# Nanobody variants against an ABM domain-containing protein

The starting design is a nanobody (VHH) modelled against a mostly loop-built surface of an ABM domain-containing protein from a Deltaproteobacteria bacterium. All structures and effects here are computed, and none is measured.

Target: MSVKVAILAMVIGAVPAAPRSGGTTARIARVWNGQVSSARADEYERYLYDNGIKALRRTRGNLGAQMFRRAAGERAYFVVISYWPSEESIRAWAGENLTKTRMLPRDPEFLIDPETEVKHYVIAADER

Starting design: EVQLVESGGGLVQAGGSLRLSCVASGITLGDNLMAWYRQPPGNERDWVATIDGDIIIYADSVKGRFTVSRDNAKNTLYLQMNSLEPEDTATYYCWDAYENIWGQGTLVTVSS

Structure prediction before any mutation:
């Protein structure tokens, strides 16, 4: 028994460790949509990067942010996806009402028909 | 009901001063991101200034002449306007970013 236990313990101890859990993993995506005049799209992109993306990345709990842009006639459409470990962690960005849009300093100058609510998604698959 | 109500507008000669107030009800302003905008007659709404916590930024056209302040005990945002010019004639609005709400505005007319 002692030899089997010692061997089994050594074999168990030699089994490769499971991947460490404890790194911060994004589990929630917050997906914001907006639209602006095409004439102001380049200006808005710079503004959204400086005031939105940079601010998101400095927010406690944020794991990443992406900005997407699509032109369609007289409108430019923007999507910002921000990544978080939990829906509750979004409170550091959005405040008490987690799905409320966080307006940026000059958003009323640019945004056409801005969203009032922002949808959150569980990241069901992540092949990066 | 959440409301913002501006006051303090009026007629003033060029070079004069006015102080606008924006009183909030149904919401506590705290350190909310807020802004002043103005709409000149027949024109679109223009950004004037933003306050975000303790950080205040101004449009170039008003920098040095206008000052934003906040009194949380009175739940009020202020815009002190000095050295007024005829080009400052507009309806002035306050805006709260958290609720995305506007006041009804207060008219400022600057005569030459």
């Amino acid at each position: 028994m002692s030899v089997k236990v010692a061997i089994l313990a050594m074999v168990i101890g030699a089994v490769p460790a499971a991947p460490r859990s404890g790194g911060t993993t994004a589990r929630i995506a917050r997906v914001w949509n907006g639209q602006v005049s095409s004439a102001r799209a380049d200006e808005y992109e710079r503004y959204l990067y400086d005031n939105g993306i940079k601010a998101l990345r400095r927010t406690r709990g944020n794991l990443g942010a992406q900005m997407f842009r699509r032109a369609a006639g007289e409108r430019a459409y923007f999507v910002v996806i921000s990544y978080w470990p939990s829906e509750e962690s979004i409170r550091a960005w959005a405040g008490e009402n987690l799905t409320k849009t966080r307006m940026l300093p000059r958003d009323p100058e640019f945004l056409i028909d801005p969203e009032t609510e922002v949808k959150h998604y569980v990241i069901a698959a992540d092949e990066r | 009901e959440v409301q913002l109500v501006e006051s303090g507008g009026g007629l003033v000669q060029a070079g004069g001063s006015l102080r606008l107030s924006c009183v909030a009800s149904g919401i506590t302003l705290g350190d909310n991101l807020m802004a002043w905008y103005r709409q000149p007659p027949g024109n679109e709404r223009d950004w004037v200034a933003t306050i975000d916590g303790d950080i205040i930024i101004y449009a170039d056209s008003v920098k040095g002449r206008f000052t934003v302040s906040r009194d949380n005990a009175k739940n009020t945002l202020y815009l002190q306007m000095n050295s007024l010019e005829p080009e400052d004639t507009a309806t002035y609005y306050c805006w709260d970013a958290y609720e995305n709400i506007w006041g009804q505005g207060t008219l400022v007319t600057v005569s030459s």

Numbering is sequential along each chain, not an antibody scheme. The nanobody's CDR3 residues W95, A97 and N100 gather around target M103, while E99 forms a salt bridge with target K100. Binder W95 and framework residues Y37 and W102 rest against target P108, in a helix. L33 in CDR1 meets target P105, and framework W47 meets target R106.

Mutations are all in the binder. Each variant is built on and compared with the parent, the best design up to that point.

## 1. L33V+A97L

The predicted grip of L33V+A97L on the target loosens sharply, with no reliable pose. The mutations shorten the side chain on target P105 and enlarge the one on target M103. Lost reach or crowding could be responsible, and the parent stays.

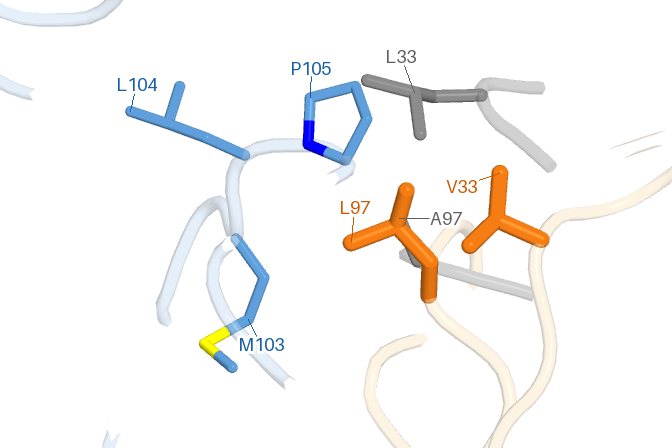
A97L and L33V beside target M103, L104 and P105, with old side chains gray, new ones orange and target residues blue. Here and below, any dashes link polar atoms that lie close in one sampled model; some don't hold up in repeat predictions, and the text doesn't count them.

## 2. T50P+Y98F+E99Y

All told, T50P+Y98F+E99Y is predicted to bind far more weakly and is dropped. No convincing complex emerges. Binder T50 (CDR2) and Y98 only graze the target in the parent, but replacing E99 removes the charge paired with target K100. Proline may also distort the backbone at the start of CDR2.

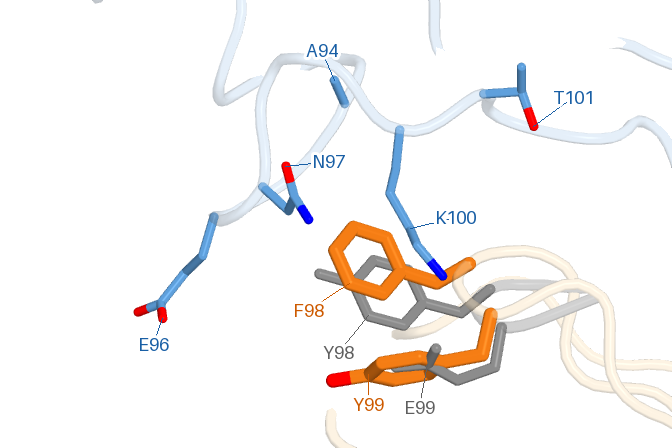
Y98F and E99Y near target E96, N97, K100 and T101.

## 3. T50I+Y98D

Against the parent, T50I+Y98D is predicted to be far worse, and its placement is uncertain. Aspartate replaces a ring with a negative charge near target E96, which may repel it. The faint contact of binder T50 with target P105 offers little explanation. Neither mutation is kept.

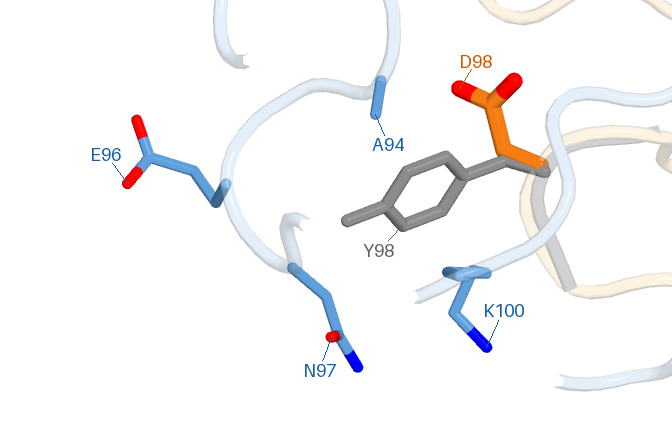
Y98D overlaid on the parent's pose, near target E96, N97 and K100.

## 4. Y98L+E99Q

Y98L+E99Q probably impairs binding severely, as the prediction finds no dependable pose. Glutamine keeps glutamate's size but cannot form the salt bridge to target K100, and leucine removes the neighbouring aromatic ring. Either loss could matter, and the starting design remains the parent.

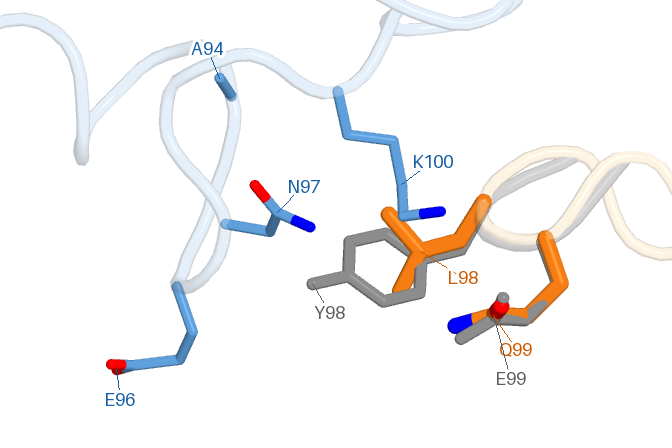
Y98L and E99Q overlaid on the parent's pose, near target E96, N97 and K100.

## 5. W95F+Y98F+N100V

The modelled grip of W95F+Y98F+N100V tightens, and it becomes the parent. The pose shifts, and binder F98 makes a backbone hydrogen bond to target K100. Binder V100 leaves target M103 for target K100, T101 and T116, while framework W102 reaches target P114. The smaller F95 keeps target M103 but loses P108. The new contacts seem to outweigh the losses, though no single mutation can be credited.

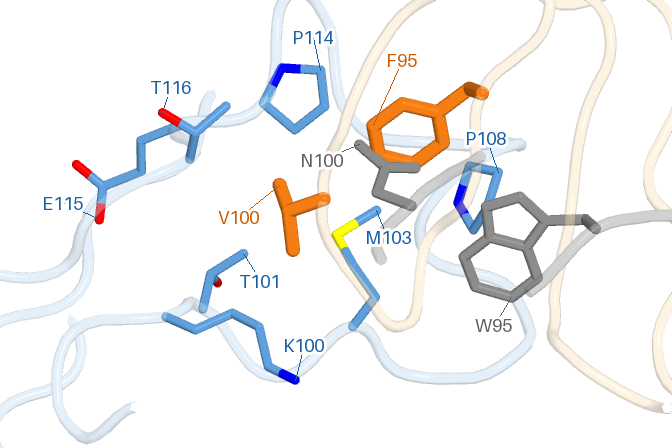
N100V and W95F among target K100, T101, M103, P108 and T116.

## 6. I57V+F95W

All told, I57V+F95W is expected to bind much more weakly and is discarded. It has no trustworthy pose. Tryptophan restores the original ring facing target M103, while valine trims a CDR2 residue that only brushes target E109. These contacts do not explain so large a loss.

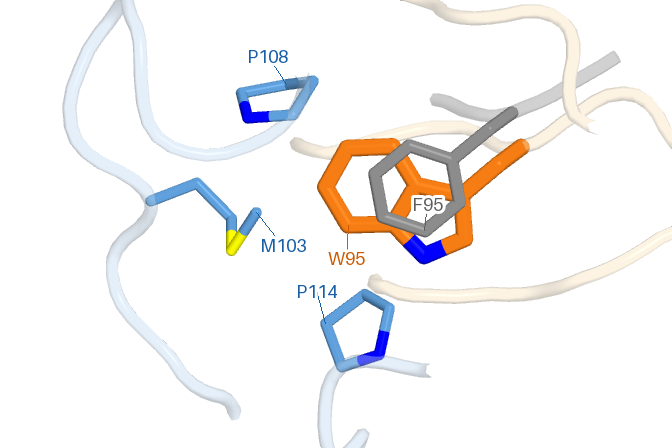
F95W beside target M103, P108 and P114.

## 7. D52V+F95W+V100G

D52V+F95W+V100G is predicted to outperform the parent and replaces it. In CDR2, valine sits against target P105, which aspartate hardly reached; a nonpolar side chain plausibly suits the proline ring better. Binder W95 spans target M103 and P114, and G100 gives up nearly all of valine's contacts.

The pose shifts again. Binder I57 gains packing on target P105 and F98 on target K100, while L33 leaves target P105 and A35 and Y37 lose their packing on target P108. F95W also appears in variant 6, so its effect seems to depend on the accompanying mutations.

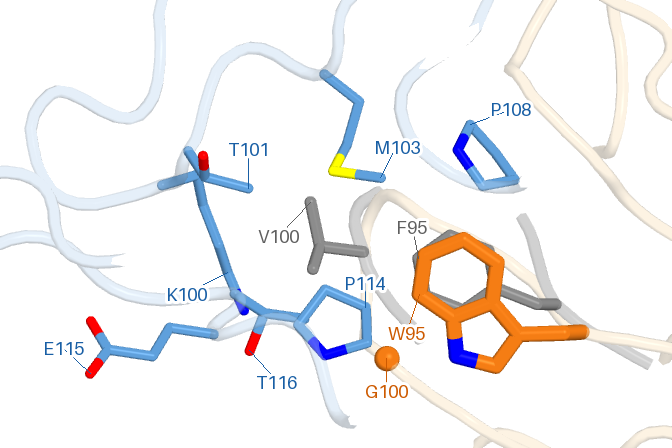
F95W and V100G near target K100, M103, P114 and T116.

## 8. F98K+G100L

F98K+G100L probably weakens binding greatly, with no settled pose predicted, so the parent stands. Binder F98 lies against target N97 and K100, where lysine would bring like charges together. Leucine adds bulk near target T116 and may restrict the CDR3 backbone.

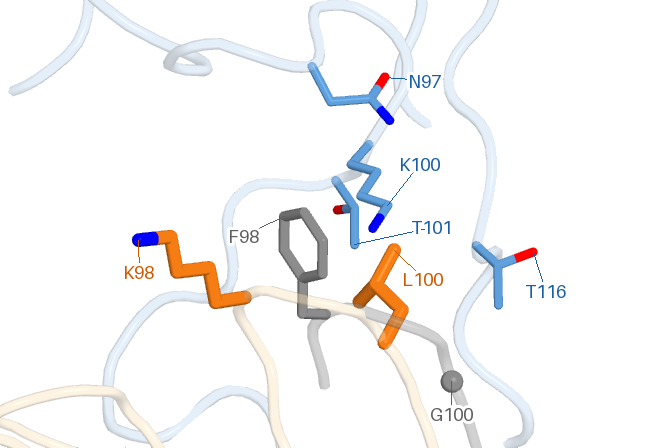
G100L and F98K near target N97, K100, T101 and T116.

## 9. L33I+T50V+I57V

The computed grip of L33I+T50V+I57V loosens drastically, leaving no credible pose, and it is set aside. In the parent, L33 touches target M103 and P108, I57 touches target P105, and T50 skims both prolines. The mutations look conservative, but branching nearer the backbone at 33 and a shorter chain at 57 could spoil the fit.

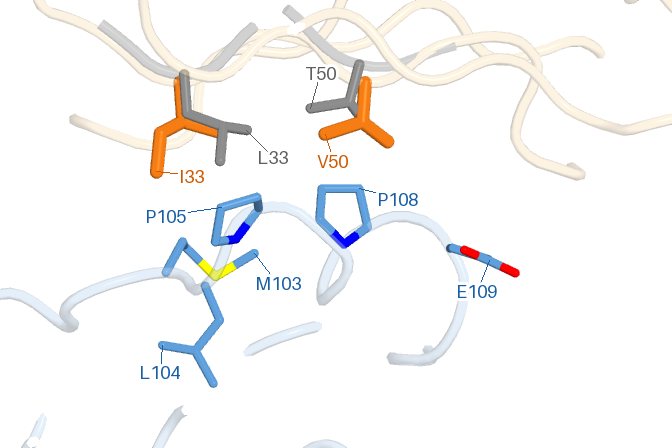
L33I and T50V overlaid on the parent's pose, near target M103, P105 and P108.

## 10. I57L+W95D+G100K

All told, I57L+W95D+G100K is predicted to bind far more weakly and is not kept. Its position on the target is unresolved. Aspartate replaces the large ring on target M103 and P114 with a charge, a likely penalty on a nonpolar surface. The new lysine may repel target K100, and leucine's effect at target P105 cannot be separated out.

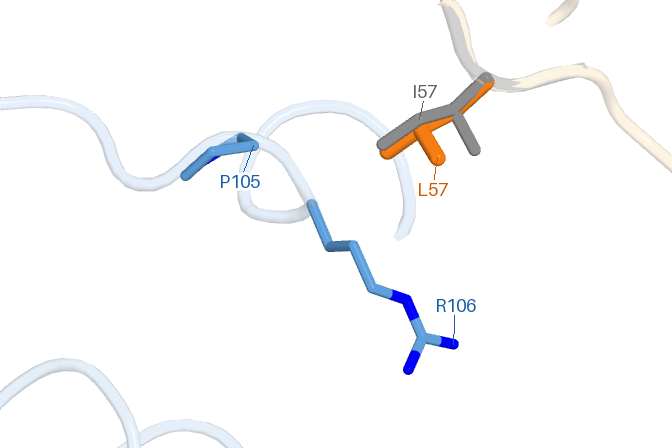
I57L overlaid on the parent's pose, beside target P105 and R106.

## 11. L33I+G100P

Compared with the parent, L33I+G100P is predicted to fare far worse and yields no reliable complex. Isoleucine again reshapes the contact with target M103 and P108. Binder G100 scarcely meets target T116, so any harm from proline may come from stiffening CDR3. The parent is unchanged.

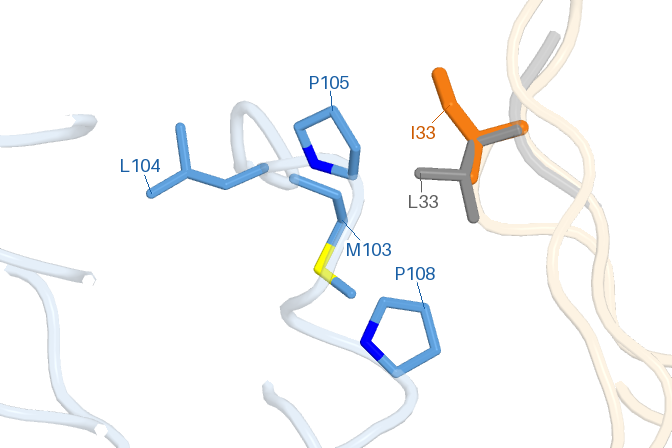
L33I overlaid on the parent's pose, near target M103, P105 and P108.

## 12. F98S+E99Y+G100T

F98S+E99Y+G100T probably impairs binding, according to the prediction, and is dropped. Serine loses phenylalanine's packing and backbone hydrogen bond, and tyrosine replaces the salt bridge to target K100 with no stable contact. Binder Y37 also loses its hydrogen bond to the backbone of target P108, and W95 loses target P114. Threonine's new contact with target T116 appears too little to compensate.

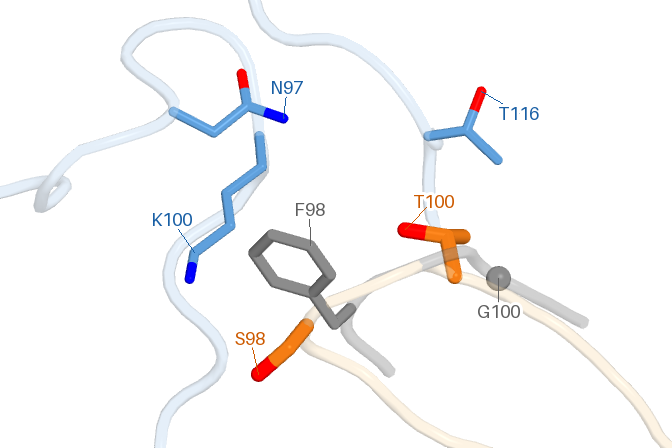
F98S and G100T near target N97, K100 and T116.

## 13. V52F+I57L

The predicted grip of V52F+I57L tightens, making it the new parent. Phenylalanine keeps the contact with target P105, offering an aromatic face that generally suits proline. Leucine touches target P105 and extends to R106. Binder I55 joins them on target P105, while A35 and Y37 regain target P108. Fuller coverage of both prolines plausibly explains the gain, and suggests that I57L was not the main problem in variant 10.

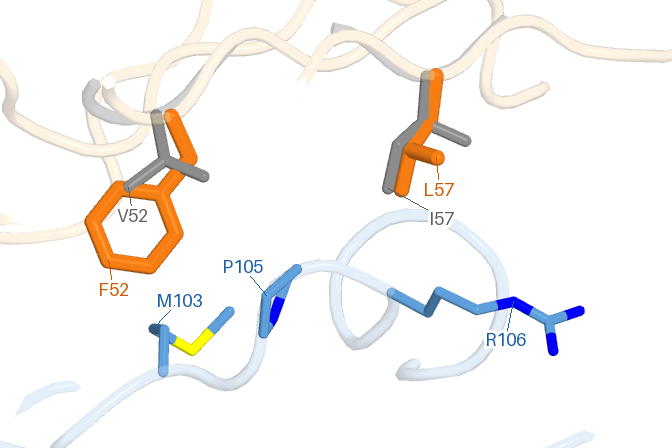
I57L and V52F beside target M103, P105 and R106.

## 14. I55L+L57I+F98Q

All told, I55L+L57I+F98Q is expected to bind much more weakly, so the parent stays. Binder residues 55 and 57 still meet target P105, but isoleucine at 57 no longer reaches target R106. Glutamine loses the ring's packing on target N97 and K100, and the E99 salt bridge disappears although E99 is unchanged. The ring may help position its neighbour. Binder L33 gains target M103, apparently to little benefit.

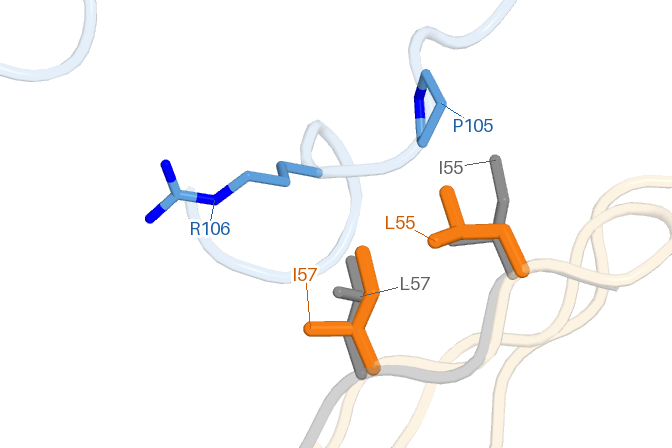
L57I and I55L beside target P105 and R106.

## 15. W95M+F98Q

W95M+F98Q is predicted to fall far below the parent, without a believable pose, and is discarded. Both CDR3 rings go at once. Methionine is nonpolar but may be too narrow to cover target M103, P108 and P114 as tryptophan does. Glutamine again removes the flat surface against target N97 and K100.

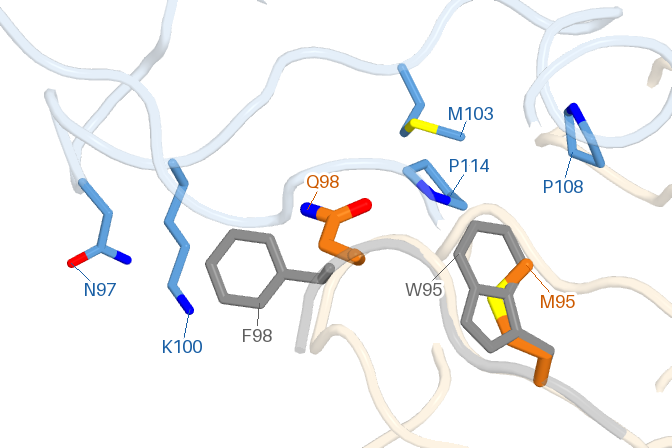
W95M and F98Q overlaid on the parent's pose, near target N97, K100, M103, P108 and P114.

## 16. L33M+F52W

L33M+F52W probably improves binding, as modelled, and is kept. Where leucine touches only target P108, flexible, unbranched methionine reaches M103, P105 and P108. Tryptophan extends the contact at binder position 52 from target P105 to M103 and L104. This wider nonpolar coverage seems to outweigh binder A35 leaving target P108 and F98 leaving target N97.

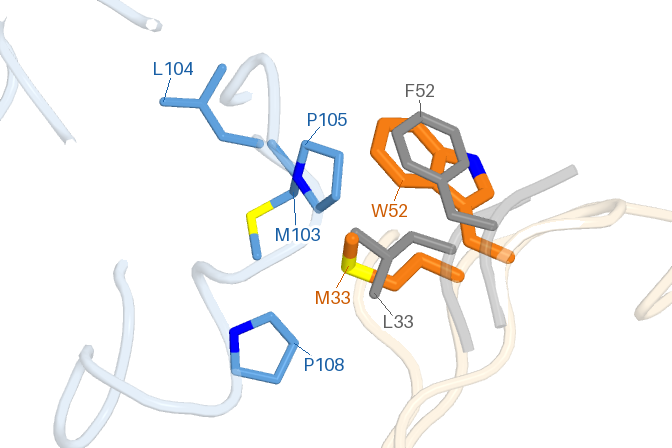
L33M and F52W against target M103, L104, P105 and P108.

## Final design

Variant 16 is the best overall, with a confidently modelled interface and far better predicted binding than the start. Its net mutations are L33M+D52W+I57L+Y98F+N100G.

Final sequence: EVQLVESGGGLVQAGGSLRLSCVASGITLGDNMMAWYRQPPGNERDWVATIWGDIILYADSVKGRFTVSRDNAKNTLYLQMNSLEPEDTATYYCWDAFEGIWGQGTLVTVSS

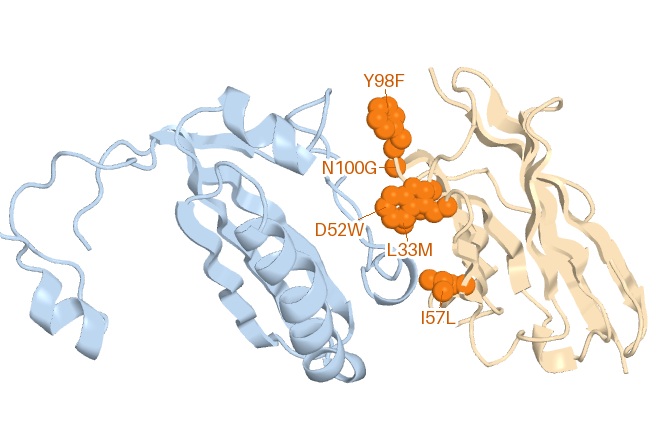
The whole final complex, with the target pale blue, the binder pale orange and side chains that differ from the start as orange spheres.

## What the target wants

The predictions favor broad nonpolar coverage of target M103, P105 and P108. In the binder, that means flexible methionine at 33, large aromatics at 52 and 95, and I55 and L57 around target P105, with L57 also reaching R106. Small A97 sits on target M103. Framework Y37 and W47 cover target P108, with Y37 hydrogen-bonding to its backbone and W47 extending to target E109.

At target K100, they favor an aromatic ring at binder position 98 beside the salt-bridging E99. Binder position 100 works as glycine in the final pose, although valine features in an earlier gain.

They disfavor variants that remove the ring at 95 or 98, lose the charge at 99, put valine or isoleucine at 33, shorten 57 to valine, or replace T50 or G100. Every variant combines mutations, so these preferences are inferred from patterns and not from isolated effects.